The target is a PepSY domain-containing protein from Xanthomonadaceae.

Target sequence: MKSLCAGAALGLAVAAAPAAADPSNKWRIEISSDADSAGTIVFELLPVGGEPIAVAVQVPDETDENDVADLIRDTMEAQLAGRYSVEVDDGEDVLVKKLDGAADFDLRVRESTVADLGINLDRE

Starting nanobody, numbered sequentially along the chain: QVQLQESGGGLVQAGGSLRLSCAASGSISSIYLMGWYRQAPGKEREFVAAIFSNGRILYADSVKGRFTISRDNAKNTVYLQMNSLKPEDTAVYYCAVRLRGSSGIYYWGQGTQVTVSS

Backbone model:
């Protein structure tokens, strides 16, 4: 005797990774204040179908917002060389764009220890 | 067009030191950064160290305190002093140059092998 339960097993999928903004070919990082302490900002870039890439940016004490943007740009550019284009726009915004052949990606601030630093991420 | 000439790789025992050099020539008047990257077998190329035209220096966490990047501006040559070498530092080391205005476009050297034996 076979019990063919058409199980309404809603196969509970394993909880997905933390929800983030939709993947995009371009992200904007907006810096809106000075850094009030030294610290580290860790960005996490997640290409669709790929492994997360963590980029840790070391920020000195008393770094103004344009210099924070420059530091983020320089750190990301160096660490993502050949895969992403990273530029400063308008002095305090950082644009991160995938290069040809790369997947769309998600971007988030994984953590930050820099006191009172305003950071906002927008898909473009 | 930029040409890169790397030198200084080799075999060294763990705890030892090596110094890499990379001379850039050609259309180099607008260099934004010069840096070192490495690729171990079966792994993706990873960042090691960079020096920027404004003097900023960055290191990967895995090499901080052990490696030192420096530049001779008159010769457009970048150096990587590698101390306290570990077997995990074994890789092909590549010099790279990015020019201003060429976002995302890098010139790469052919690479120099560094092998650290235990």

All structures and effects described here are computed predictions, not measurements.

## Trial 1

The starting nanobody is the first template. Its L33 grazes target E77, while its R56 packs against target L71 and D74, forming a salt bridge with the latter. How does L33K+R56V bind by comparison?

Prediction: Far more weakly.

No reliable pose emerges. Losing the salt bridge may hurt, as may placing a charge at position 33.

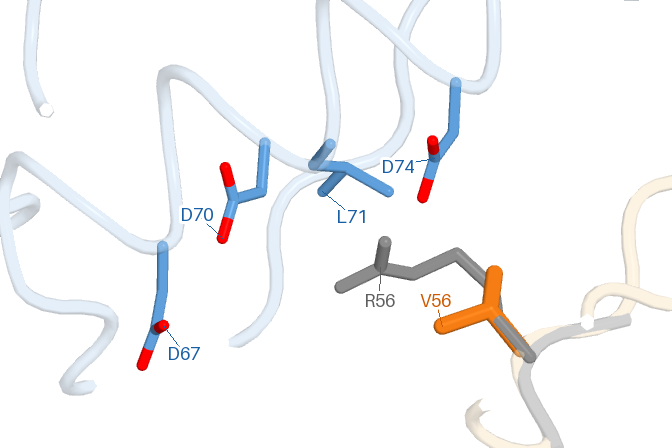
R56V, overlaid on the template's pose near target L71 and D74, with the old side chain gray, the new orange and target residues blue. The close-ups each come from a single predicted structure, whose polar contacts are dashed; some don't hold up in repeat predictions, and the text doesn't count them.

## Trial 2

Binder F52 rests on target D74, and binder G104 brushes E77, G82, Y84 and L99. Is F52Y+G104N good or bad for binding?

Prediction: Very bad.

The binder cannot be placed confidently. Both substitutions add bulk, so crowding is plausible at either site.

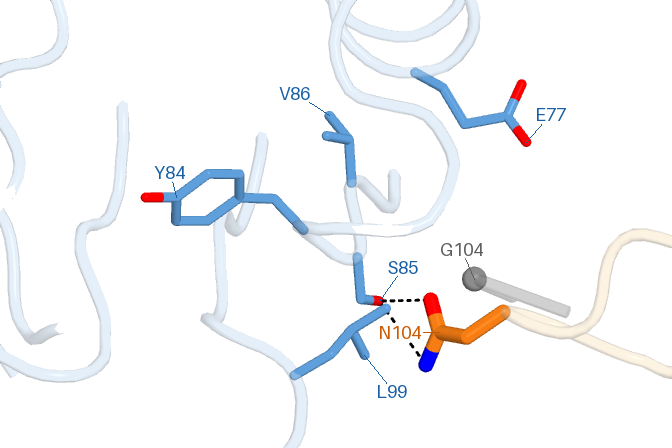
G104N near target E77, Y84 and L99.

## Trial 3

Besides F52 and G104, F52L+R98D+G104T replaces binder R98, which forms salt bridges with target E77 and E87. What affinity change is expected?

Prediction: A large decrease.

The pose is uncertain. An aspartate facing two glutamates would probably be repelled, though the other substitutions may contribute.

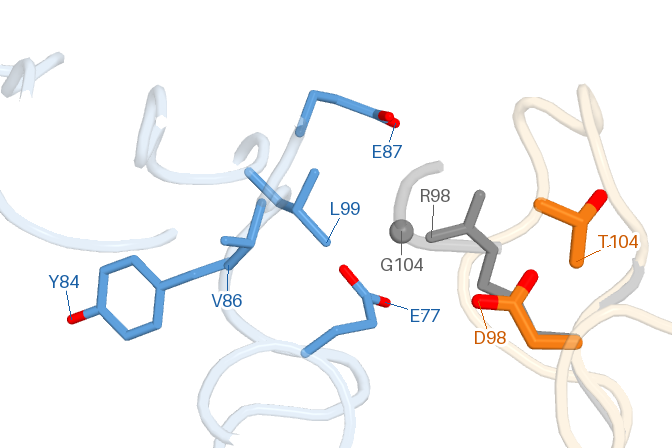
R98D+G104T, overlaid on the template's pose near target E77 and E87.

## Trial 4

L33V+R56N changes the leucine beside target E77 and the arginine paired with target D74. How does it compare with the template?

Prediction: It binds much more weakly.

V33 makes no consistent contact, and N56 only skims target L71. The shorter side chains seem to give up contact without replacing it.

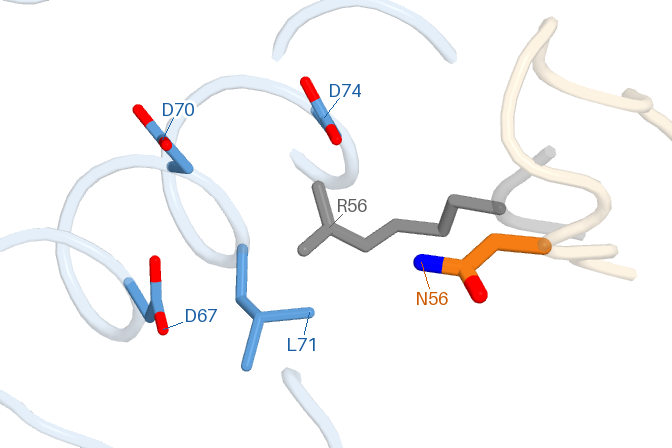
R56N near target L71 and D74.

## Trial 5

Binder N54 lightly touches target D74. Binder Y106 packs on E77 and A81 and hydrogen-bonds to E77, including its backbone. Does N54S+Y106W help or hurt binding?

Prediction: It helps, and the variant becomes the template.

S54 has no stable contact. W106 loses the hydrogen bonds but covers target G82 as well as E77 and A81. The broader ring may explain the gain, although it is not tested alone.

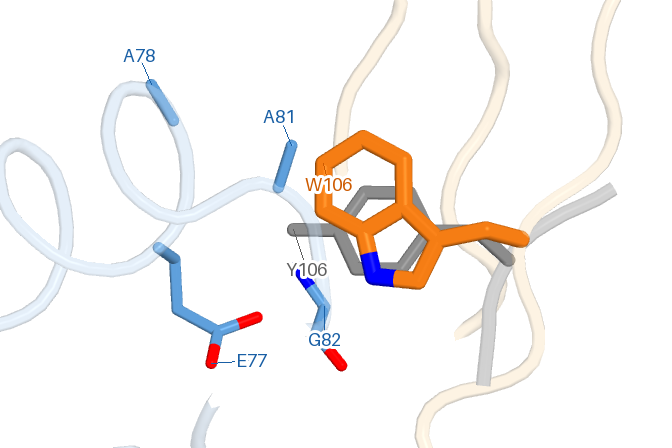
Y106W near target E77, A81 and G82.

## Trial 6

R56L+W106Y replaces the binder's arginine on target L71 and D74, and its tryptophan on E77, A81 and G82. What happens to affinity?

Prediction: It falls sharply.

No dependable pose is found. Giving up the salt bridge and the broader ring together may leave too little to anchor the binder.

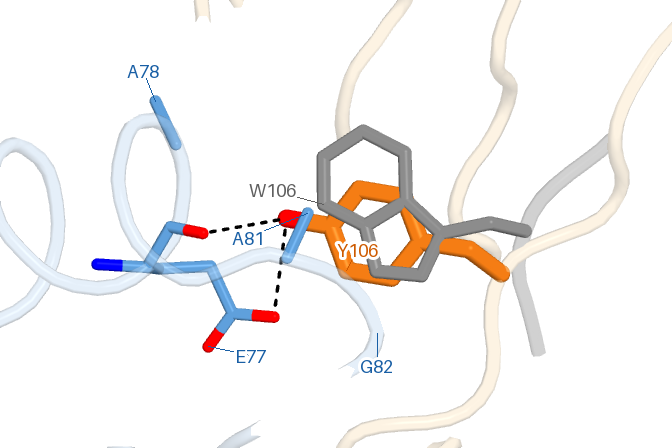
W106Y near target E77, A81 and G82.

## Trial 7

Binder F52 still lies on target D74, and binder W106 on E77, A81 and G82. How does F52Y+W106L bind relative to the template?

Prediction: Far less tightly.

The binder's placement is unresolved. Leucine offers less surface than tryptophan, and tyrosine at 52 appears in a second losing pair, making both suspect.

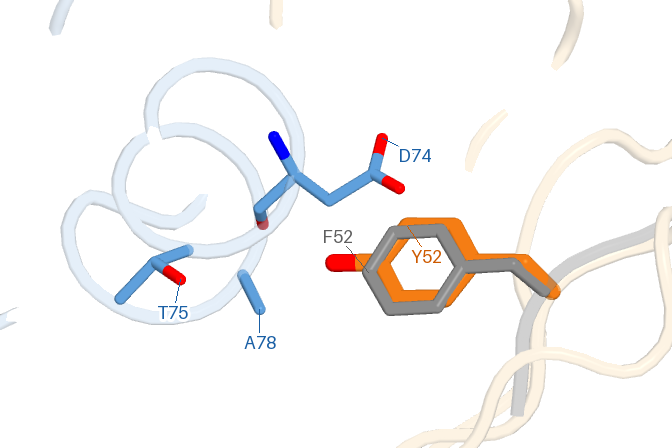
F52Y, overlaid on the template's pose near target D74, T75 and A78.

## Trial 8

Binder A50 just reaches target A78, while binder R56 contacts L71 and D74. Is A50L+R56K favorable for binding?

Prediction: It is strongly unfavorable.

There is no trustworthy pose. Lysine keeps the positive charge, so charge at 56 is evidently not enough here. Leucine may be too large for position 50.

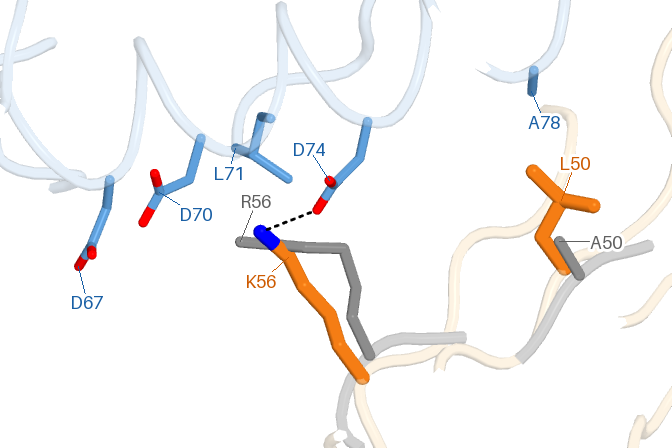
A50L+R56K near target L71, D74 and A78.

## Trial 9

Binder Y32 hydrogen-bonds to target R73 and D74 and packs on E77, while binder F52 leans on D74. Which way should affinity move with Y32N+F52V?

Prediction: Down.

N32 bonds to target E77 instead, and V52 keeps the D74 packing. Binder L33 gains contact with A78, but L58 leaves T75 and W106 leaves G82. Asparagine may be too short to replace tyrosine's bonds.

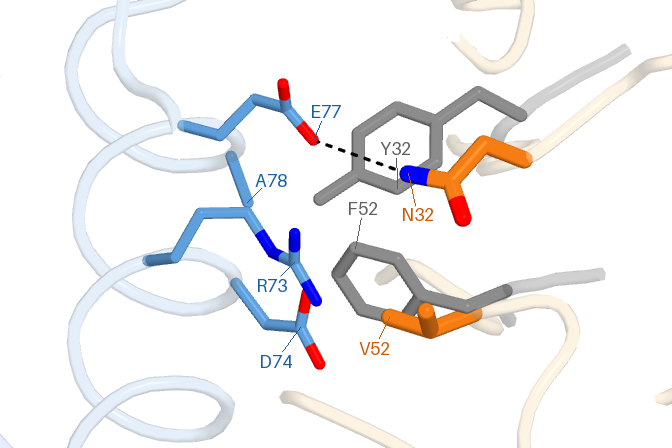
Y32N+F52V near target R73, D74 and E77.

## Trial 10

In the template, F52 packs on target D74, and S103 has no lasting contact. How does F52V+S103P compare in binding?

Prediction: It binds more tightly, and becomes the template.

V52 stays on target D74, and P103 packs on E87. Again binder L33 gains A78 and L58 loses T75. Proline may help by stiffening the CDR3 loop. Since V52 is compatible with a gain, suspicion in the previous trial shifts toward Y32N.

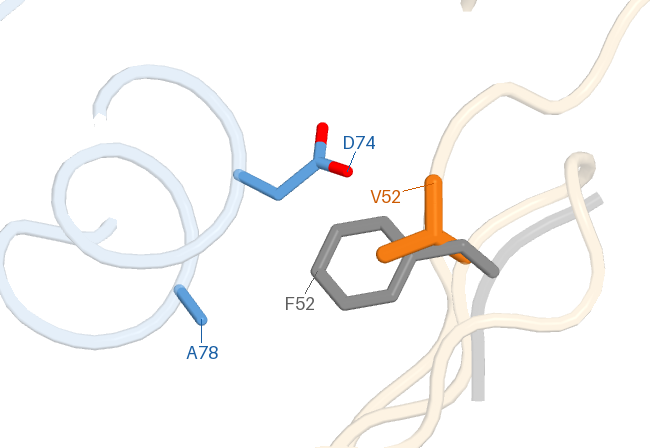
F52V near target D74 and A78.

## Trial 11

Binder L33 now sits against target A78, and binder V52 against D74. Is L33D+V52Y good or bad for binding?

Prediction: Decidedly bad.

No convincing pose results. Aspartate puts a negative charge by a nonpolar contact and near target E77, which likely hurts, but tyrosine at 52 could also be responsible.

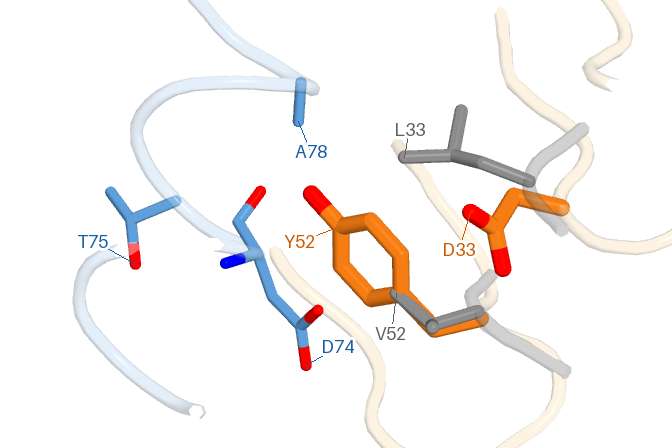
L33D+V52Y, overlaid on the template's pose near target D74 and A78.

## Trial 12

A50V+V52N changes the binder's alanine grazing target A78 and its valine resting on D74. What is the expected effect on affinity?

Prediction: A decrease.

V50 packs on target A78, and N52 hydrogen-bonds to D74. Binder L33 shifts from A78 to E77 and L58 regains T75, while Y32 loses its E77 packing and W106 loses G82. The new contacts apparently do not repay those displaced.

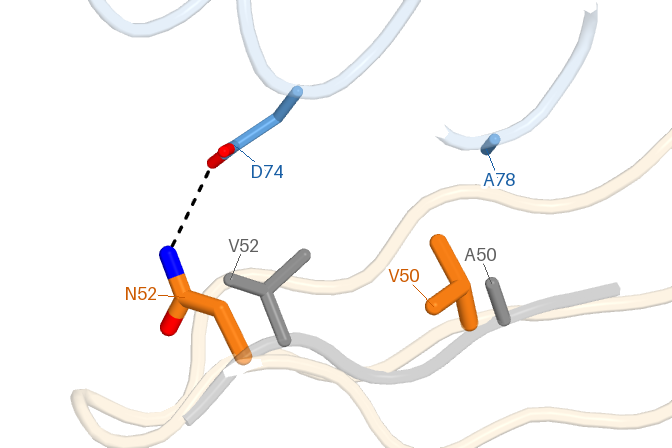
A50V+V52N near target D74 and A78.

## Trial 13

Binder L33 packs on target A78 and binder R56 on L71. R56 also forms a salt bridge with D74, and binder R98 forms one with E77. How does L33I+R56L+R98N bind compared with the template?

Prediction: More tightly, so it takes over as the template.

Both salt bridges disappear, with N98 only brushing target E77. I33 covers E77 and A78, and L56 keeps L71. Binder W106 and the G104 backbone gain hydrogen bonds to E77, and L58 returns to T75, while Y32, L58 and W106 each shed a packing contact.

Closer packing and new hydrogen bonds may outweigh the lost charges, but no substitution is isolated. R56L also belongs to the losing pair in trial 6, so its companions appear to matter.

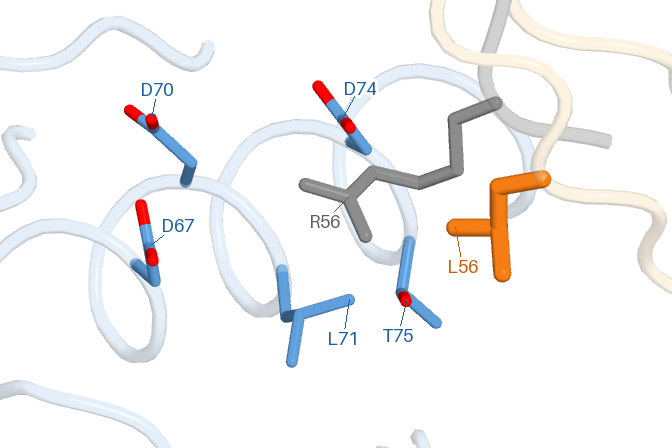
R56L near target L71, D74 and T75.

## Trial 14

Binder Y32 packs on and hydrogen-bonds to target R73 and D74, and the binder's G104 backbone bonds to E77. Does Y32H+G104Y benefit or harm binding?

Prediction: It harms binding.

H32 keeps the hydrogen bonds but not the packing. Y104 loses the backbone bond and only skims target E77, S85 and E87, though binder N98 gains a bond to E77. Glycine may let the loop approach more closely.

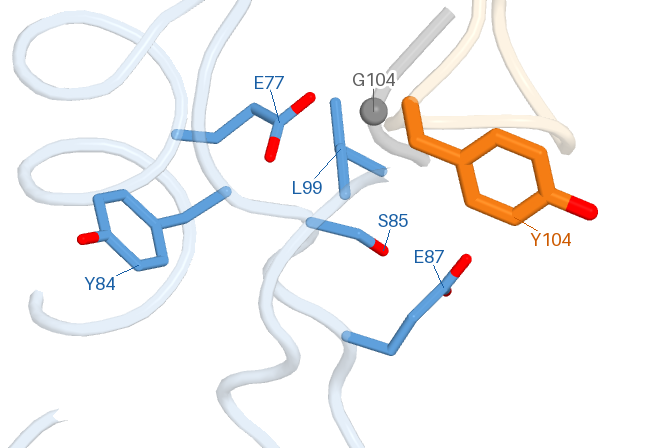
G104Y near target E77, S85 and E87.

## Trial 15

Binder Y32 holds target R73 and D74, and binder S54 grazes D74. Binder W106 bonds to E77 and covers E77, A78 and A81. What affinity change should Y32F+S54T+W106S bring?

Prediction: A steep drop.

The pose is unreliable. Phenylalanine lacks tyrosine's hydrogen-bonding hydroxyl, and serine cannot cover tryptophan's footprint, so either could account for the loss.

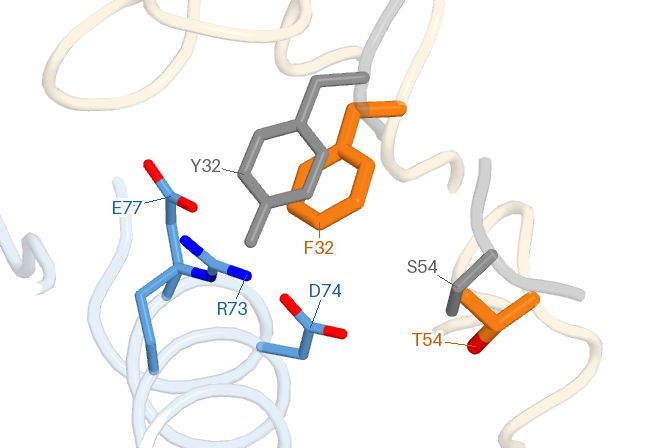
Y32F+S54T near target R73, D74 and E77.

## Trial 16

Binder V52 lies against target D74, and binder L56 against L71. How does V52Y+L56I bind relative to the template?

Prediction: Much more weakly.

Y52 packs on target D74 and bonds to its backbone, but I56 has no steady contact and binder I33 loses A78. The larger ring may push its neighbors away from the target.

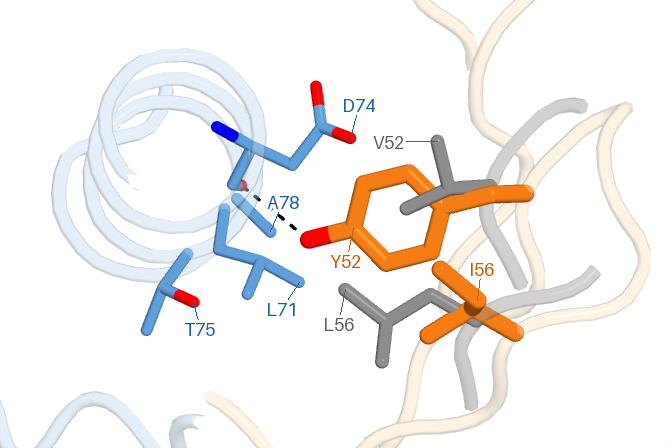
V52Y+L56I near target L71, D74 and A78.

## What the target wants

The best design is the template from trial 13, carrying L33I+F52V+N54S+R56L+R98N+S103P+Y106W. It is predicted to bind far better than the starting nanobody, with a confidently modelled interface.

Final sequence: QVQLQESGGGLVQAGGSLRLSCAASGSISSIYIMGWYRQAPGKEREFVAAIVSSGLILYADSVKGRFTISRDNAKNTVYLQMNSLKPEDTAVYYCAVNLRGSPGIWYWGQGTQVTVSS

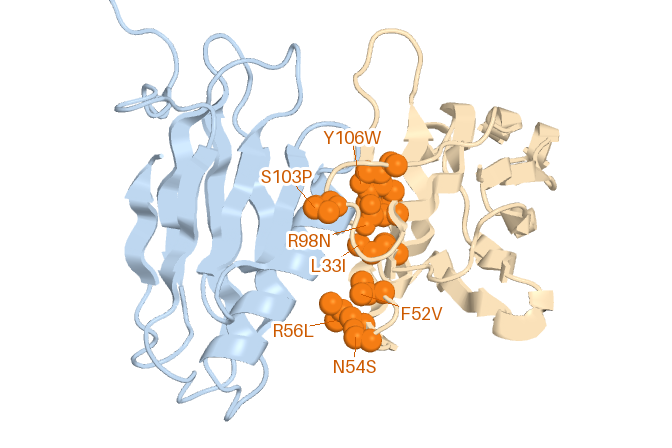
The final complex, with the target pale blue, the binder pale orange and side chains that differ from the start as orange spheres.

The predictions favor close packing along the target's helical surface from L71 to Q79, supported by hydrogen bonds. On the binder, they favor tyrosine at 32 for target R73 and D74, and tryptophan at 106 for E77, A78 and A81. Aliphatic side chains suit the contacts between: I33 on target E77 and A78, V52 on D74, L56 on L71 and L58 on T75. In CDR3, P103 rests on target E87, and G104 offers its backbone to E77.

The binder's framework also contributes, though it is never varied. Y37 bonds to the target's A78 backbone, F47 packs on A78 and Q79, Y37 and W108 meet A81, and E44 pairs with R83.

The predictions discourage tyrosine at binder position 52, charge at 33, aspartate at 98, anything larger than alanine at 50 or glycine at 104, and replacing Y32 or W106. Because substitutions always come in groups, each warning is an inference. Although target D74 and E77 are acidic, the best predicted design forms a salt bridge with neither.